Antibody Fv variants against a Legionella response regulator transcription factor

Target, possibly a single domain of the protein: MKKIKLYIVDDNEAICDALFLLLNSVYKDQLELKIFNHPAHFLQQYSPEWDGCLIVDMNIPSMSGLELVQEIKSNPCKLKIFMMSGSAKESIINTQLNYGIDEFIEKPFKTDLFLEKITNLI

Starting Fv: VH: EVQLVQSGAEVKKPGSSVKVSCKASGGSLSSAILSWVRQAPGQGLEWMGVIDVILDFTNYAQKFQGRVTITADESTSTAYMELSSLRSEDTAVYYCARKGKGDLSVSALAYWGQGTLVTVSS VL: NFMLTQPHSVSESPGKTVTISCTRSSGSSDPLVVQWYQQRPGSAPTTVIYDNSNRASGVPDRFSGSIDSSSNSASLTISGLKTEDEADYYCQSHDASTDSWVFGGGTKLTVL

The two are predicted to dock like this:
């Protein structure tokens, strides 16, 4: 059985807690989930060998989700990128695919749509 | 600090339903993971289910699947647990409990309601 | 779900030290993370220890928690026992495979 590898970068603890509960409920023992409340903590552990899906919030005060993605994409990257954003303008920019973003969802979102999008990436 | 205030004791007949309320003061339910836990007289704690009030998602213990419904009303900061098809063995004190803010793990239940005694007798 | 096994009861004299064990039934590769709750008669539970070893706000430092990964177990240790420590104590962990909160059966602490 192939493990489902998910990584979350979001400084909002309540959102991270909510996603932890949801994702464990859906994927159960197939899930390997890592949560980072700061982009710097993700970068400290990140390796180009990591595969799976990075779920990242666009609006992080210390380093935006886009800046984080640009950093890891400066070298070959195996992660699928799922961006969460509170702005439609950010969605339009991402449609150009210049930033290597594989999927996008605007907050607030429905859990069934969120899960559908993750399923399509894994 | 968050306080959880539950509805008063109830006496119910077998085959009926009960709906227990849990009102959060000092904090919004939208920032909380909230569980329901019951305790039969002289017995231990038994988890019934959880609601993710941010993502509007529930998960129930298999024992209660099909009989329990957990909901939340964000406008009143109140969560509810409804248990149907009551039997005498459902006589218990019912607690709501939620995760606190900060560095607590998602699985930690930092705040507990005072409990609601539900007595099922003919 | 895995099970959490606790002794049914423990007793010890005031001023002494007691340890309450909590053993997880599976050899899961998941890290063991345990919470401890205290419940006095007629009262709601209160959190004593979270994330294995962190004391909840207002809990005296004579309460401590630890884990032993090799035995797949956790321990709640209460030193300098006081009569007010007489209560039921529950361990709890999260089972990721079922997304469930699992409680131990509880331990009645008697302070003689």
């Amino acid at each position: 059985m192939k493990k489902i590898k998910l990584y979350i970068v979001d400084d909002n603890e309540a959102i991270c807690d909510a996603l932890f509960l949801l994702l464990n409920s859906v994927y159960k023992d197939q899930l390997e989930l890592k949560i980072f409340n700061h982009p710097a903590h993700f970068l400290q552990q990140y390796s180009p060998e990591w595969d799976g899906c990075l779920i990242v919030d666009m609006n992080i005060p210390s380093m935006s989700g886009l800046e984080l993605v640009q950093e890891i994409k400066s070298n070959p990257c195996k992660l699928k990128i799922f961006m969460m954003s509170g702005s439609a303008k950010e969605s339009i920019i991402n449609t150009q695919l210049n930033y290597g973003i594989d999927e996008f969802i605007e907050k607030p979102f429905k859990t069934d749509l969120f899960l559908e999008k993750i399923t399509n990436l894994i | 600090e968050v306080q959880l205030v539950q509805s008063g004791a109830e006496v119910k007949k077998p085959g009926s339903s009960v709906k227990v309320s849990c009102k959060a003061s000092g904090g919004s339910l939208s920032s909380a993971i909230l569980s329901w836990v019951r305790q039969a007289p002289g017995q231990g704690l038994e988890w019934m289910g959880v609601i993710d009030v941010i993502l509007d998602f529930t998960n129930y213990a298999q024992k209660f699947q099909g009989r329990v419904t957990i909901t939340a009303d964000e406008s009143t900061s109140t969560a509810y647990m409804e248990l149907s098809s009551l039997r005498s063995e459902d006589t218990a004190v019912y607690y709501c409990a939620r995760k606190g803010k900060g560095d607590l793990s998602v699985s930690a239940l930092a705040y507990w309601g005072q409990g609601t005694l539900v007595t099922v007798s003919s | 779900n895995f099970m959490l096994t606790q002794p049914h009861s423990v007793s010890e004299s005031p001023g002494k030290t007691v340890t309450i064990s909590c053993t997880r039934s599976s050899g899961s590769s998941d890290p063991l993370v345990v919470q401890w709750y205290q419940q006095r008669p007629g009262s709601a539970p209160t959190t004593v220890i979270y994330d294995n070893s962190n004391r909840a706000s207002g809990v005296p430092d004579r309460f401590s928690g630890s884990i032993d990964s090799s035995s797949n177990s956790a321990s709640l240790t209460i030193s300098g026992l006081k009569t007010e420590d007489e209560a039921d104590y529950y361990c709890q962990s999260h089972d990721a495979s079922t997304d469930s909160w699992v409680f131990g059966g509880g331990t009645k602490l008697t302070v003689l």

The site is mostly helical, running from E13 to S25, with D29, F109 and T111 alongside. Binder residues carry VH or VL and are numbered sequentially along each chain; unprefixed residues are the target's. At the start, CDR-H2 lies against A14, A18, L19, L21 and L22, VH K99 pairs with D17, and CDR-L3 reaches from F20 to D29. All structures and binding effects here come from computed models of the complex, not from measurement.

1. VL S97->R/S100->A is expected to leave affinity about the same. The arginine rests on D29 as serine does, without a salt bridge, and VL position 100 has no stable contact either way. VH V106 gains L21 while VL D99 loses N24. The starting design stays.

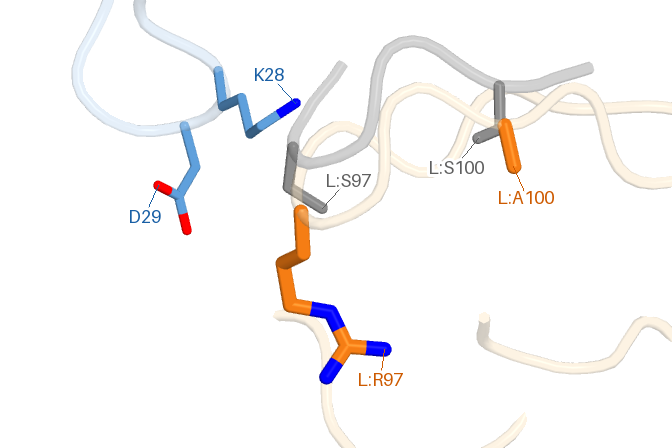
VL S97->R/S100->A near K28 and D29, with old side chains gray, new ones orange and target residues blue. In every panel, a dashed line is a polar contact in that particular model; only those that persist from model to model count as bonds in the text.

2. VH D52->F/F57->Y with VL A96->E is expected to reduce affinity sharply. The candidate has no reliable placement, so only the old contacts offer clues. VH D52 sits against A18 and L21, where a ring may not fit, and the glutamate could bring like charge near D29.

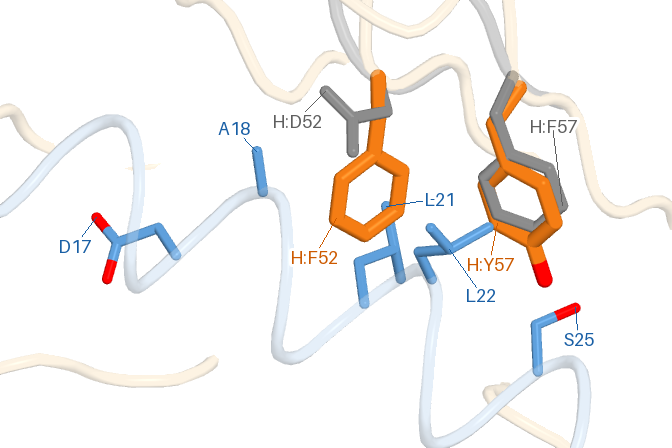
VH D52->F/F57->Y overlaid on the earlier pose, near A18, L21, L22 and S25.

3. VH S31->R/I54->T/L55->N is expected to reduce affinity greatly, and the model settles on no dependable binding mode. VH I54 and VH L55 cover A14, A18, L19, L22 and T111, a largely nonpolar patch that probably suits polar replacements poorly. VH S31 only grazes A14.

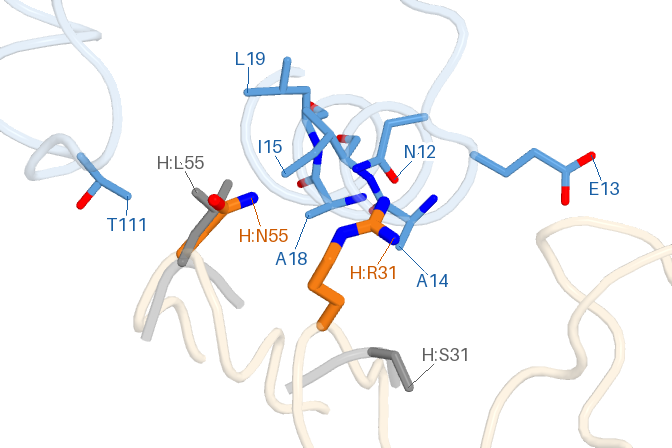
VH S31->R/L55->N overlaid on the earlier pose, near A14, A18, L19 and T111.

4. With VL A96->Y/W101->F, predicted affinity hardly moves. Tyrosine reaches F20 and N24 where alanine only skims the target, but VL F101 loses the tryptophan's contact with L21, and VL D99 loses N24. Gains and losses may cancel. The start remains the best design so far.

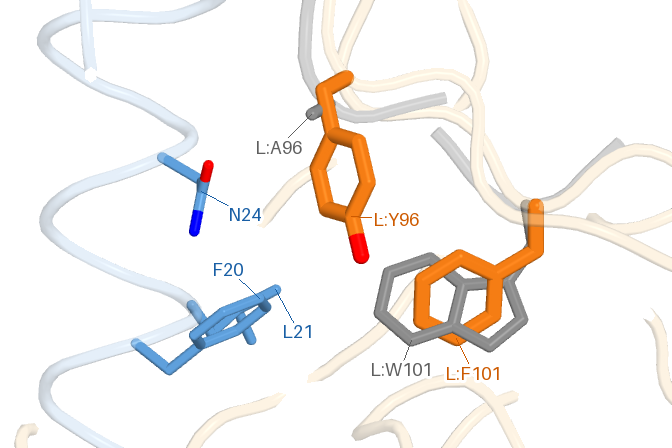
VL A96->Y/W101->F beside F20, L21 and N24.

5. VH D103->S with VL W101->F is expected to enhance affinity greatly. Here the phenylalanine keeps L21, which VH V106 and VL D99 now also touch. VH S103 brushes E13, where the aspartate has no lasting contact, and VH K99 adds a salt bridge to E13. Removing a negative charge near this acidic patch plausibly helps, though neither substitution is tested alone. Both carry forward.

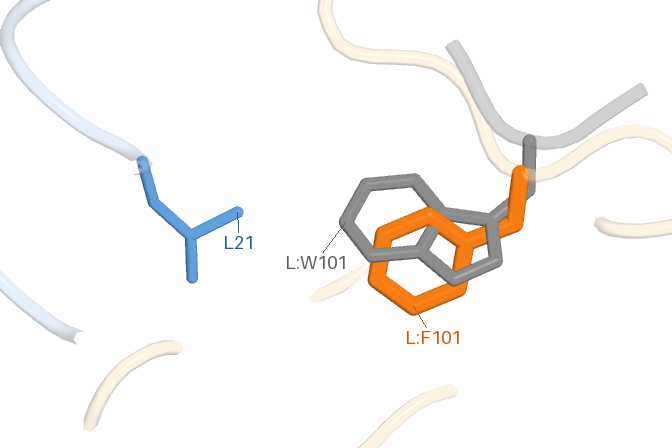
VL W101->F beside L21.

6. VH I54->L/G100->K with VL S97->F is expected to enhance affinity. VH L54 keeps I15 and trades A14 for A18, while VL F97 settles against D29. VH K100 grazes D17, where the glycine grazes E13, and its charge may complement these acids. Among other shifts, VH V50 and VH D52 gain L21, VH F57 loses it, and VH K99 gives up its E13 bridge. This becomes the best design so far.

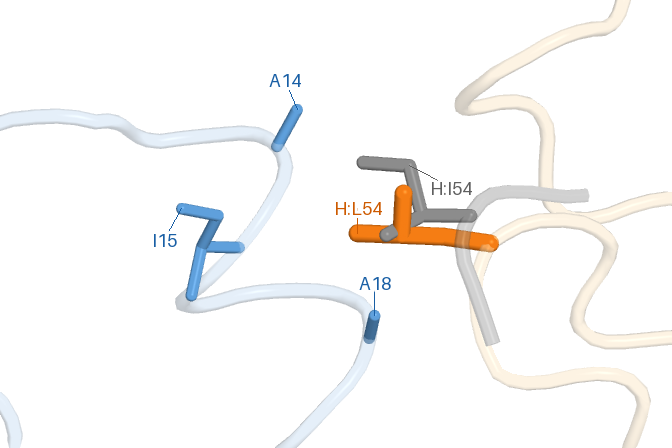
VH I54->L beside A14, I15 and A18.

7. VH L55->D with VL H94->Q/D99->Y is expected to reduce affinity severely, and the Fv docks differently. VH L55 lies among A18, L19, L22 and F109; the aspartate instead bonds with N12 and K107, near the like-charged target D57. VL Y99 meets I15 in place of S25 and K28, and VL Q94 has no stable partner. The cost of burying a charge may drive the move.

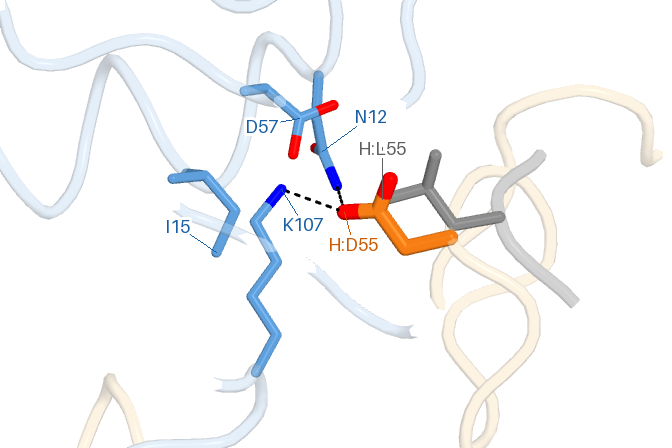
VH L55->D near target N12, I15, D57 and K107, with the old binder overlaid on the new pose.

8. VH S31->F/L55->W/F57->Y is expected to reduce affinity steeply. No trustworthy complex emerges. Tryptophan may overfill the leucine's space by L19 and F109, and tyrosine adds a hydroxyl near L22, but the three effects cannot be separated.

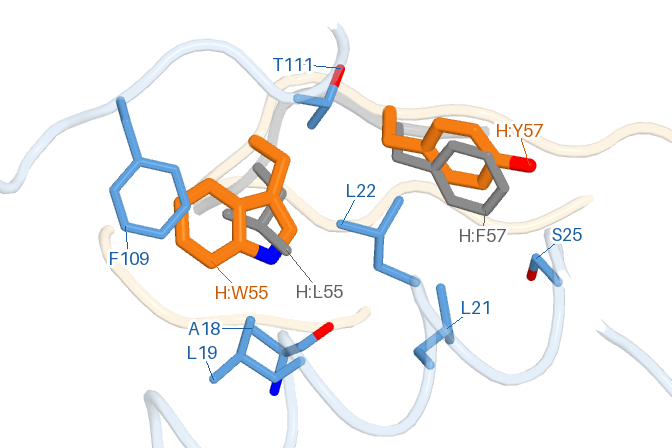
VH L55->W/F57->Y near A18, L19, L22, S25 and F109.

9. Reverting VH L54->I and VL F97->S is expected to leave affinity essentially unchanged. Isoleucine keeps I15 and A18 and adds A14, and serine still meets D29. Of the substitutions in candidate 6, only VH G100->K remains, making it the likely source of that gain. Candidate 6 is retained.

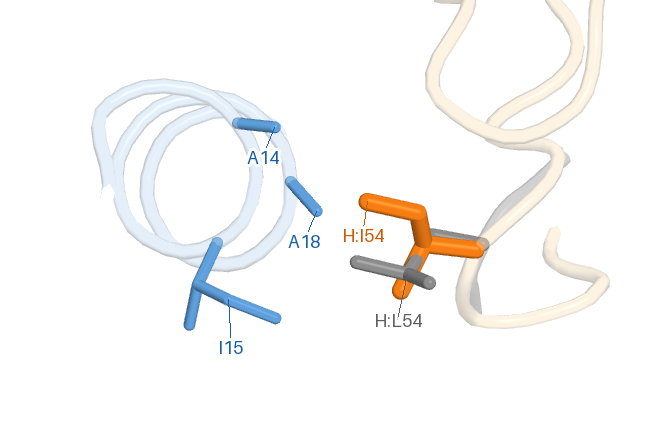
VH L54->I beside A14, I15 and A18.

10. VH D52->A with VL A96->I/D99->Q is expected to enhance affinity. VH A52 keeps A18 but releases L21. VL I96 lies on F20 and N24, giving up the alanine's backbone hydrogen bond with D29. VL Q99 touches N24 and S25, without the aspartate's S25 hydrogen bond or K28 contact. Nearby, VH F57 regains L21. Covering F20 and shedding two acids may both help, and all three substitutions carry forward.

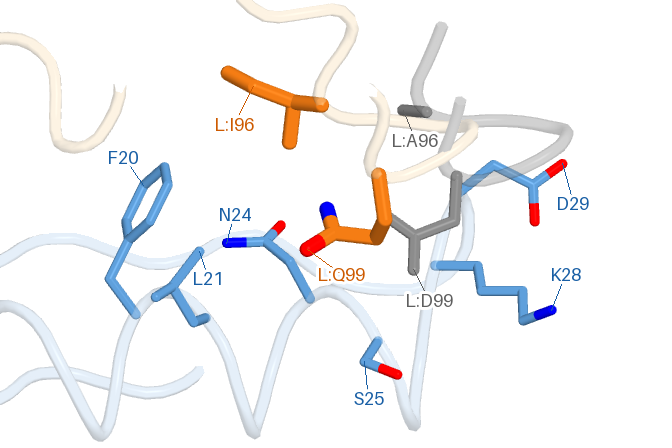
VL A96->I/D99->Q near F20, N24, S25, K28 and D29.

11. VH L54->I/G102->H with VL Q99->I is expected to reduce affinity. VH position 54 keeps A14 and I15, the histidine adds a hydrogen bond to E13 beyond the existing backbone one, and VL I99 adds L21. The only loss is N24 from VL I96, so the contacts do not readily explain the decline.

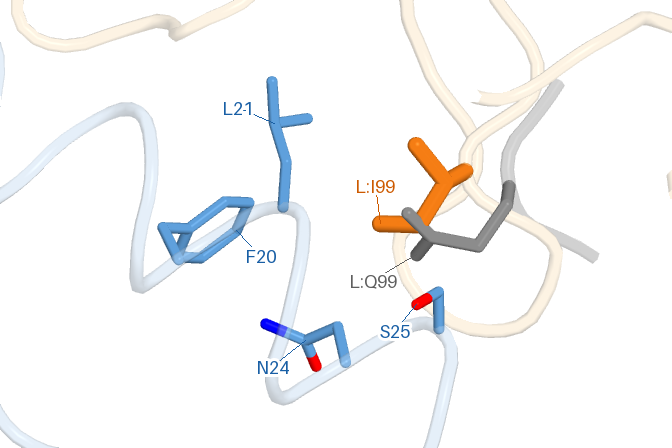
VL Q99->I beside F20, L21, N24 and S25.

12. Combining VH L55->F/V106->P with VL F97->R is expected to reduce affinity. VH F55 loses I15 and VH P106 loses D17, while VL R97 stays on D29 and VL H94 gains F20. The ring may fit less well than leucine, or proline may constrain CDR-H3.

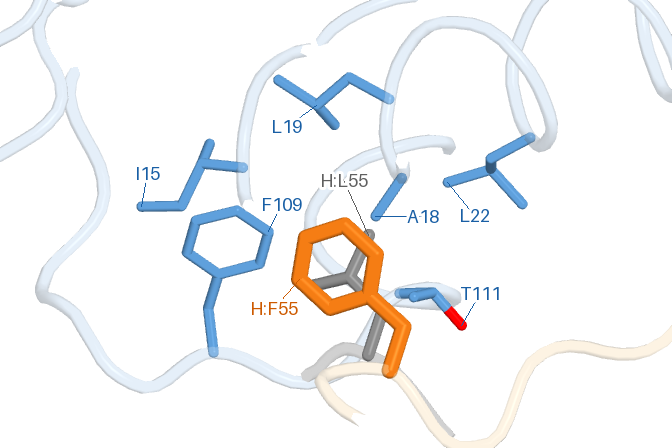
VH L55->F among I15, A18, L19, L22, F109 and T111.

13. VH A52->Y/L55->F is expected to reduce affinity drastically, leaving the placement uncertain. VH F55 still docks in candidate 12, so suspicion falls on the tyrosine, which probably needs more room against A18 than alanine does. This echoes the ring at that position in candidate 2.

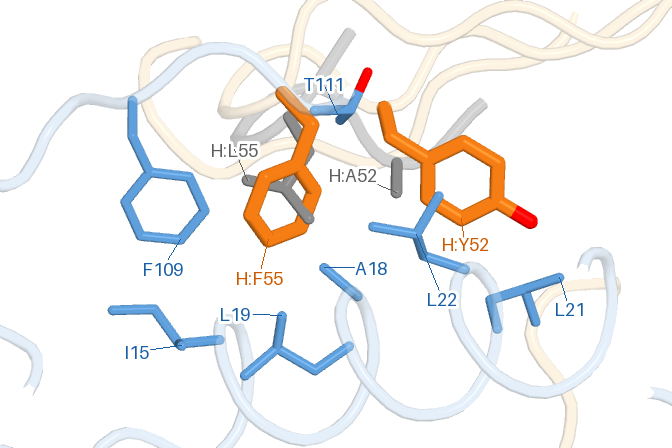
VH A52->Y/L55->F near I15, A18, L19, L21 and F109.

14. VH A52->G with VL I96->P/Q99->K is expected to reduce affinity by a wide margin. Without a credible complex, the reasons are tentative. Glycine removes the methyl facing A18, proline may distort CDR-L3 at F20, and lysine puts a charge beside N24 and S25.

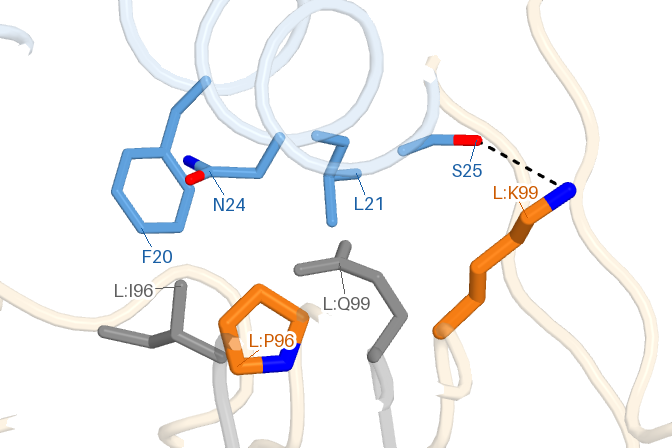
VL I96->P/Q99->K near F20, L21, N24 and S25.

15. VH I33->A/K99->N with VL H94->F is expected to reduce affinity heavily, and no convincing arrangement is found. Alanine shortens a side chain resting on D17 and L21, and asparagine cannot form the lysine's salt bridges with E13 and D17. These losses probably outweigh the change at VL H94, which only skims F20 and L21.

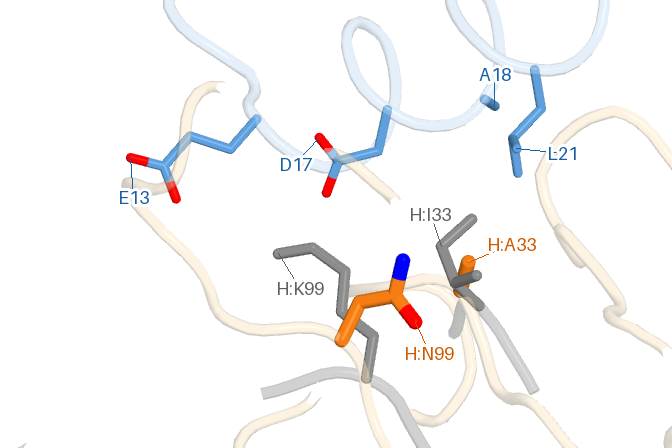
VH I33->A/K99->N near E13, D17, A18 and L21.

Candidate 10 is the best overall and is expected to enhance affinity greatly over the start. It carries VH D52->A/I54->L/G100->K/D103->S and VL A96->I/S97->F/D99->Q/W101->F, and its interface is predicted with confidence.

Final Fv: VH: EVQLVQSGAEVKKPGSSVKVSCKASGGSLSSAILSWVRQAPGQGLEWMGVIAVLLDFTNYAQKFQGRVTITADESTSTAYMELSSLRSEDTAVYYCARKKKGSLSVSALAYWGQGTLVTVSS VL: NFMLTQPHSVSESPGKTVTISCTRSSGSSDPLVVQWYQQRPGSAPTTVIYDNSNRASGVPDRFSGSIDSSSNSASLTISGLKTEDEADYYCQSHDIFTQSFVFGGGTKLTVL

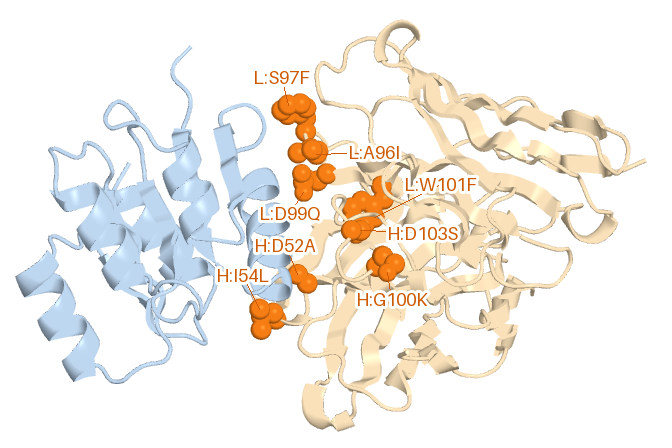
The whole final complex, with the target pale blue, the binder pale orange and side chains that differ from the start as orange spheres.

The predictions favor a closely fitted nonpolar core. VH L55 covers I15, A18, L19, F109 and T111, with alanine at VH 52 and either leucine or isoleucine at VH 54. VH I33, VH F57 and VH V106 surround L21. At the acidic E13 and D17, they favor a positively charged CDR-H3: VH K99 for salt bridges, lysine at VH 100 and a neutral VH 103, with the VH G102 backbone bonding to E13. In CDR-L3, they favor isoleucine at VL 96 over F20 and neutral, polar glutamine at VL 99 by N24 and S25, while VL 97 is tolerant.

They disfavor rings or glycine at VH 52, polar or aromatic residues at VH 55, tyrosine at VH 57, proline at contacting loop positions, and loss of VH I33 and VH K99. These cautions all come from combined substitutions, so the share of each remains an inference.